Designing a minibinder against an Omp19 domain protein

The target is an alkaline proteinase inhibitor/outer membrane lipoprotein Omp19 domain-containing protein from Methylobacteriaceae, possibly just one domain of it.

Target sequence: MVATGRSSVVGSWNATDAAGSCKVSLSSTPSLDLYKASAAGCGNKDLAKVSAWDFRDGEVYLYQPGGTVTARLRQAGGGLEGALSKSGAQLSMAR

Starting binder, 65 residues: GYSEREYRRYREREIEEELLRYNDEELESYLRFIRERNRARGGERQAQIERLVRRLLRRRRRRRA

The two are predicted to dock like this:
Amino acid sequence: MVATGRSSVVGSWNATDAAGSCKVSLSSTPSLDLYKASAAGCGNKDLAKVSAWDFRDGEVYLYQPGGTVTARLRQAGGGLEGALSKSGAQLSMAR
Amino acid sequence: GYSEREYRRYREREIEEELLRYNDEELESYLRFIRERNRARGGERQAQIERLVRRLLRRRRRRRA
């Protein structure tokens, strides 16, 4: 089943960037005007700060405390692809 | 109804408690963030959050002064 909505991306993901791989969890639990997220074991400092996410226009936005965007990820096949906002470096998430 | 008013107050307290965990820089950043979201597409929830963020920033300013 091809998922197209917010609920389809809820869950645990393996995130990969230039600093290596780590776990990013996307939850359906509300957090302010966003949804709760967490990152574990991430080498990239901005990715490690991820605390919230939102689903906008078919894309996943990852946020740090204070609303700073860490990444915007497009759905690509069964994964998510995009760039870290600060550095422009590639970020992919798969599960 | 009466339970709806209580629910709104309960949600306001939850939002405020979450924002209190932010440090000053994070709270100031979030004000910019929520203002932009309200400008693009306003809603009661976002407006409520913005009001709470502004209130908390005023309180922190008083404490630092």

The site comprised two target loops, Pro30 through Leu34 and Pro65 through Thr68, and the strand residues Asp54, Arg56 and Tyr63. All three binder helices met target Leu32, and the second also lay against target Gly66 and Gly67. None of these binders was made or tested, so every structure and binding effect is a prediction. Each round mutated the baseline, meaning the best binder so far.

In round 1, Glu26 to Ala rendered the binder less potent in predicted binding. Both side chains rested on target Pro65 from helix 2, so the contacts gave no clear explanation, though alanine may cover less of the ring.

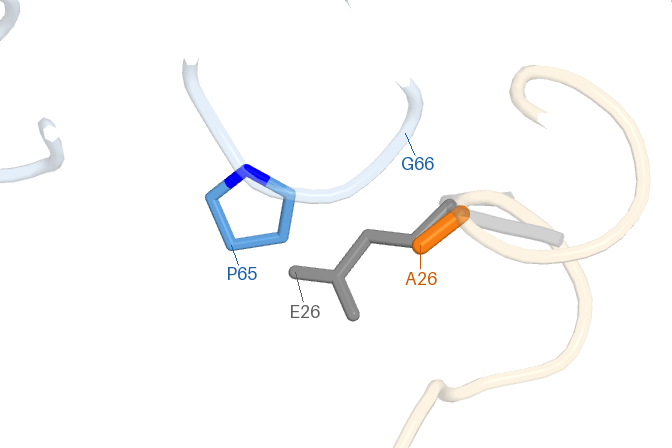
Glu26 to Ala near target Pro65 and Gly66, with the old side chain gray, the new one orange and target residues blue. These views use one predicted model apiece and draw its polar contacts as dashes; the text counts only contacts that most of the models share.

Under Glu18 to Asn and Ile49 to Ser in round 2, predicted affinity fell sharply. Binder Glu18, in helix 1, had hydrogen-bonded to target Ser31 and the Leu32 backbone, while Ile49, in helix 3, had packed against target Leu32 and Asp33. The variant could not be placed reliably. Shorter reach, lost hydrophobic cover or both may have been responsible.

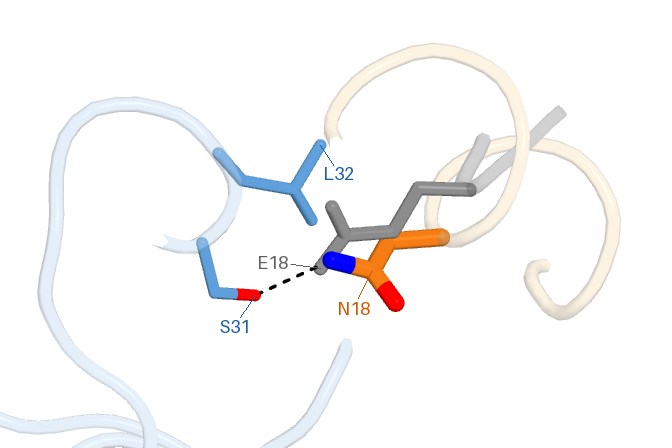
Glu18 to Asn near target Ser31 and Leu32.

Round 3 looked at Phe33 to Met with Arg45 to Ser, which impaired modelled binding. The binder's Phe33 ring had sat against target Leu34, Tyr63 and Gly67, and its Arg45 had hydrogen-bonded to the target Leu32 backbone. No dependable pose emerged, and losing either the flat ring or the long donor could explain the decline.

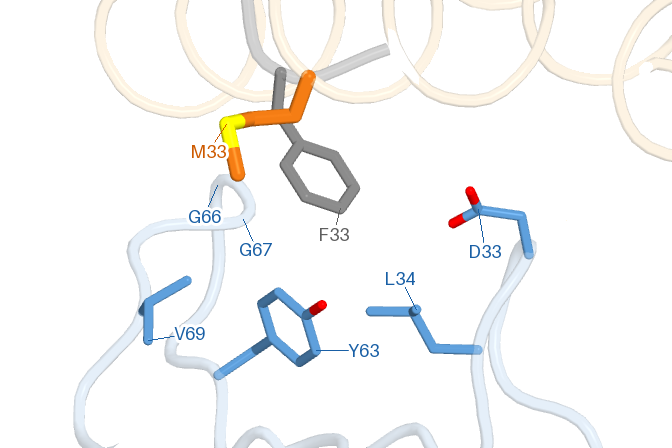
Phe33 to Met near target Leu34, Tyr63 and Gly67.

In round 4, Glu26 to Gln left predicted binding about as strong as before, and the baseline stayed. Glutamine, similar in size but neutral, still lay on target Pro65, suggesting that this contact did not need a charge.

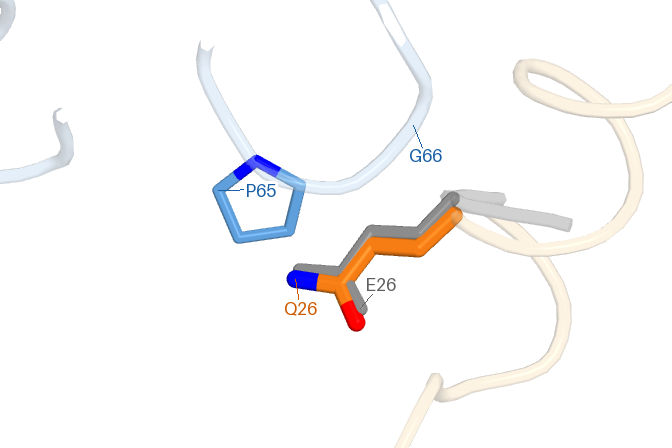
Glu26 to Gln near target Pro65 and Gly66.

Under Glu18 to Arg and Arg41 to Thr in round 5, computed affinity moved downward. Binder Arg18 still touched target Leu32 but made neither of glutamate's hydrogen bonds, as might be expected when a donor replaces an acceptor. The change at binder loop position 41 also removed a glancing contact with target Asp54, so the blame could be shared.

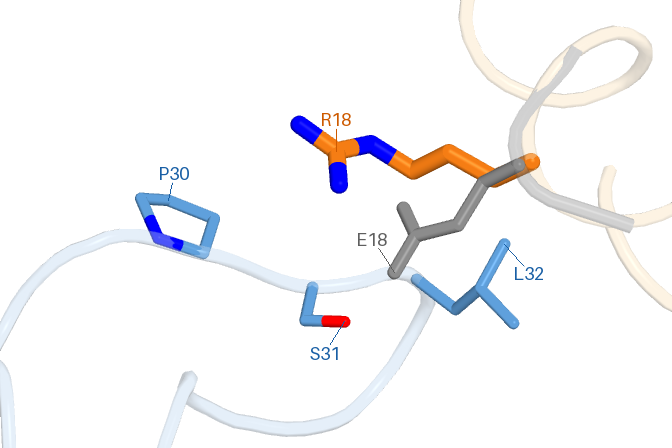
Glu18 to Arg near target Pro30, Ser31 and Leu32.

Round 6 examined Glu18 to Lys with Ser29 to Asp, which weakened predicted binding. The variant had no trustworthy pose. Lysine cannot accept hydrogen bonds from the target Ser31 region. Binder Ser29 had bonded to the target Gly66 backbone, where a charged aspartate might also fit poorly.

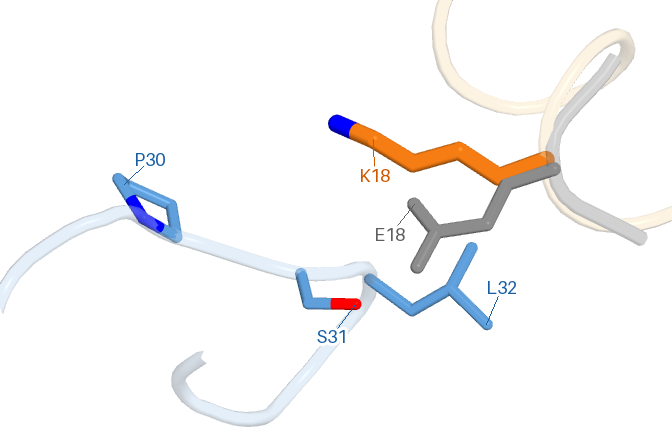
Glu18 to Lys near target Pro30, Ser31 and Leu32.

In round 7, Ser29 to Asn and Ile34 to Asn made the binder far less potent in predicted binding. These helix 2 residues had held different loops, the serine at target Gly66 and the isoleucine at target Asp33. Amides may have disturbed either contact, but the pose was too uncertain to tell.

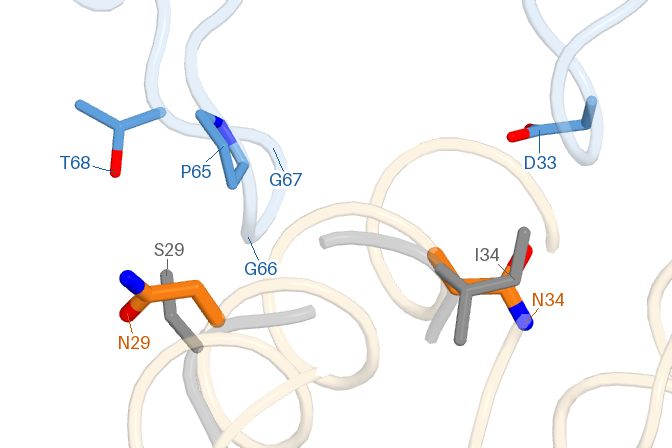
Ser29 to Asn and Ile34 to Asn, laid onto the earlier design's pose, near target Asp33 and Gly66.

Under Ile49 to Val in round 8, predicted affinity moved upward, and this became the baseline. Valine kept the packing against target Leu32 and Asp33, and binder Arg45 gained a contact with that aspartate. Trimming one carbon perhaps let helix 3 settle better while keeping a branched hydrophobic surface.

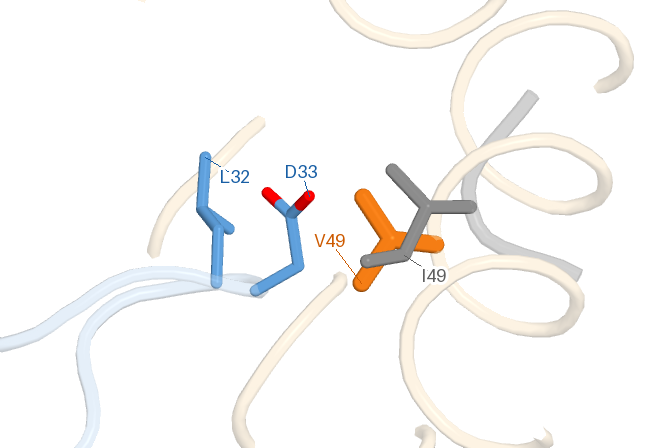
Ile49 to Val near target Leu32 and Asp33.

Round 9 looked at Ile15 to Met with Ile34 to Lys, which greatly impaired modelled binding. Binder Met15 made fuller contact with target Leu32, and binder Lys34 formed a salt bridge with target Asp33. However, binder Tyr30 lost its packing against target Leu32 and Gly67, and binder Phe33 lost target Leu34. The local gains apparently did not repay the disruption of both rings.

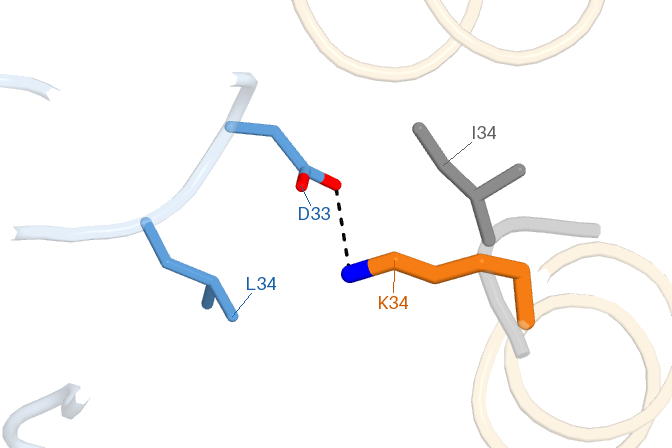
Ile34 to Lys near target Asp33 and Leu34.

In round 10, Glu26 to Gln and Phe33 to Tyr rendered the binder more potent in predicted binding, and both were kept. Binder Tyr33 retained the ring contacts with target Leu34, Tyr63 and Gly67 and added packing and a hydrogen bond to target Asp33. Binder Gln26 only grazed target Pro65 and Gly66. Since glutamine alone had changed little, the new hydroxyl was the likelier cause, although that comparison used an earlier baseline.

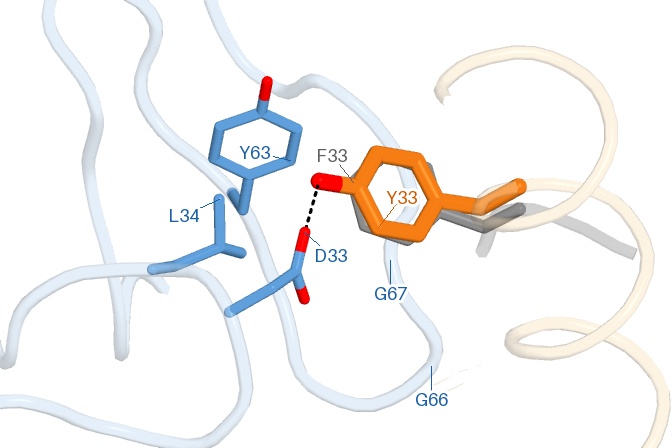
Phe33 to Tyr near target Asp33, Leu34, Tyr63 and Gly67.

Under Ile34 to Val in round 11, computed affinity dropped steeply. The isoleucine had leaned on target Asp33, and with one carbon fewer the binder had no convincing placement. The trim that helped at binder position 49 thus hurt here, perhaps because this contact needed the full length.

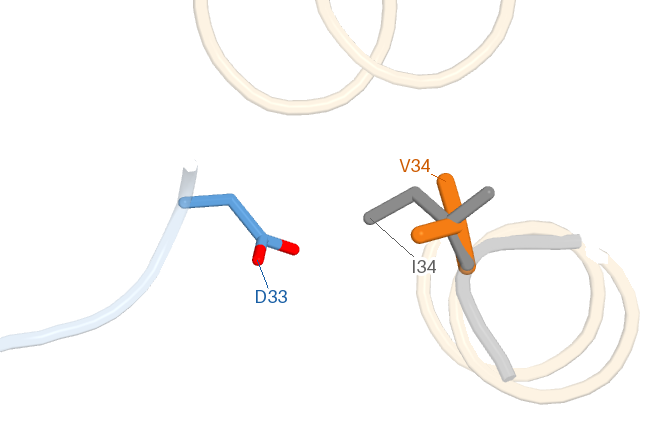
Ile34 to Val near target Asp33.

Round 12 examined Glu17 to Arg with Tyr33 to Val, which severely weakened predicted binding. Binder position 17 made no lasting target contact either way. Binder Val33 reached only target Gly67, giving up Asp33, Leu34 and Tyr63, and binder Arg37 lost its salt bridge to target Asp54. Removal of the ring was the more plausible cause, though it was not isolated.

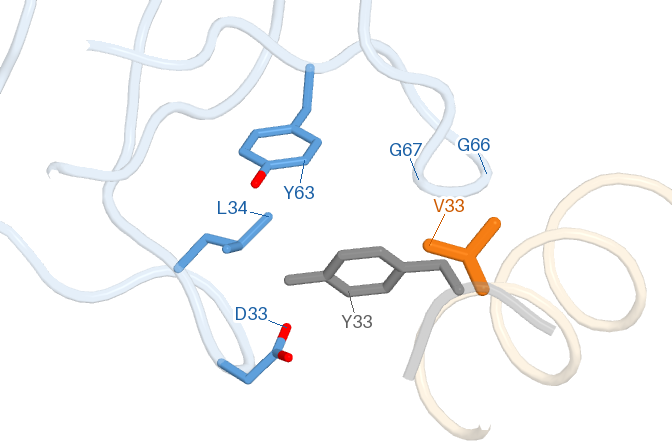
Tyr33 to Val near target Asp33, Leu34, Tyr63 and Gly67.

In round 13, Glu16 to Met and Tyr30 to Gln gave a binder expected to bind less tightly. Binder position 16 had no steady contact before or after. Binder Gln30 kept the main-chain hydrogen bond to target Gly66, but lost the ring's packing against target Leu32 and Gly67 and the hydrogen bond that tyrosine by then made to target Asp33. Binder Tyr33 also let go of target Asp33 and Leu34, suggesting that the two rings supported each other. New contacts elsewhere did not compensate.

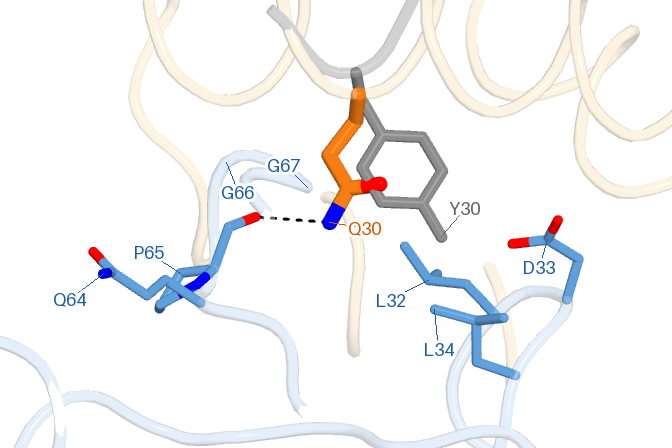
Tyr30 to Gln near target Leu32, Asp33, Gly66 and Gly67.

Under Ser29 to Asn alone in round 14, predicted affinity fell a long way. No reliable pose was found. Serine's small hydroxyl had bonded to the target Gly66 backbone, and so close an approach probably left little room for an amide. This mutation could have been enough to explain round 7.

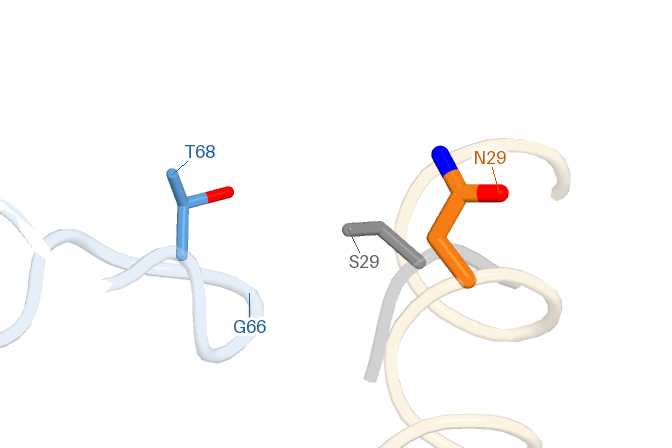
Ser29 to Asn near target Gly66 and Thr68.

Round 15 looked at Tyr22 to Leu with Gly43 to Ser, which improved modelled binding, and both loop mutations joined the baseline. Binder position 22 exchanged packing against target Leu32 for a light touch on target Pro65 and Gly66, while position 43 had no stable contact. Binder Gln46 gained a hydrogen bond to target Asp33 as binder Arg37 lost its salt bridge there. The loops may have adjusted the helices, but the contacts did not clearly explain the gain.

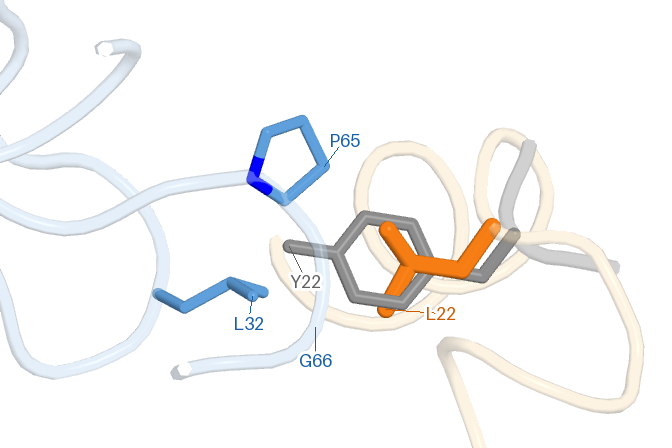
Tyr22 to Leu near target Leu32, Pro65 and Gly66.

In round 16, Gln26 to Glu and Tyr30 to Phe made the binder less potent in predicted binding. Binder Phe30 preserved the packing and main-chain bond but lacked the hydroxyl for target Asp33. Binder Glu26 kept target Pro65 and lost Gly66. Round 4 pointed toward the hydroxyl as the larger loss, without settling it.

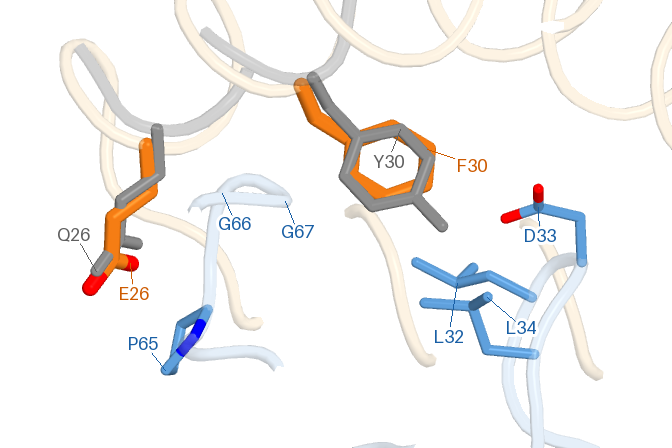
Tyr30 to Phe and Gln26 to Glu near target Leu32, Asp33, Pro65 and Gly66.

Under Ser29 to Asn and Tyr30 to Gln in round 17, computed affinity moved far downward. Both hydrogen bonds to the target Gly66 backbone disappeared, as did those from binder positions 30 and 33 to target Asp33. Binder Arg37 regained its salt bridge to that aspartate, apparently too little to offset the losses.

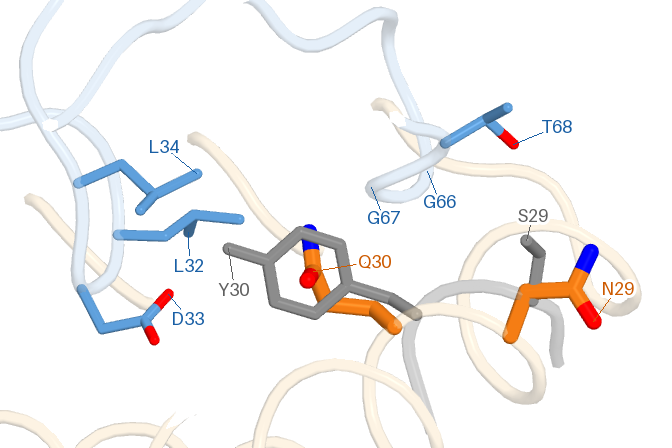
Tyr30 to Gln and Ser29 to Asn near target Leu32, Asp33 and Gly66.

The best design came from round 15 and carried Tyr22 to Leu, Glu26 to Gln, Phe33 to Tyr, Gly43 to Ser and Ile49 to Val. It was predicted to bind far better than the start, with a confidently modelled interface.

Final sequence: GYSEREYRRYREREIEEELLRLNDEQLESYLRYIRERNRARGSERQAQVERLVRRLLRRRRRRRA

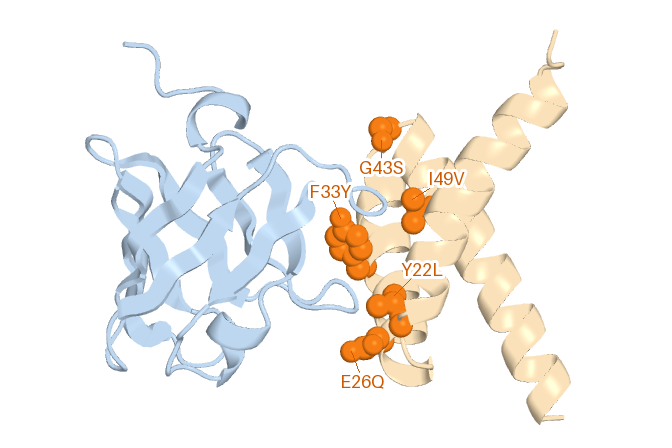
The final complex, with the target pale blue, the binder pale orange and side chains that differ from the start as orange spheres.

The predictions favor a binder that surrounds target Leu32 and Asp33 while holding the target Gly66 backbone. Binder helix 2 carries much of this, with a small serine at 29, tyrosines at 30 and 33 that both pack and donate hydrogen bonds to target Asp33, and a full-length isoleucine at 34. Around these, the preferred binder has an acceptor at Glu18, a compact hydrophobe at Val49, glutamine at 26, and Leu22 with Ser43 in its loops. Its Arg37 pairs with target Asp54, and its Arg45 and Gln46 bond to target Leu32 and Asp33, respectively. The predictions argue against alanine at binder position 26, asparagine at 29 and valine at 34. Less certainly, because these came in pairs, they disfavor positive charge at 18 or 34, serine at 49 and the loss of either aromatic ring.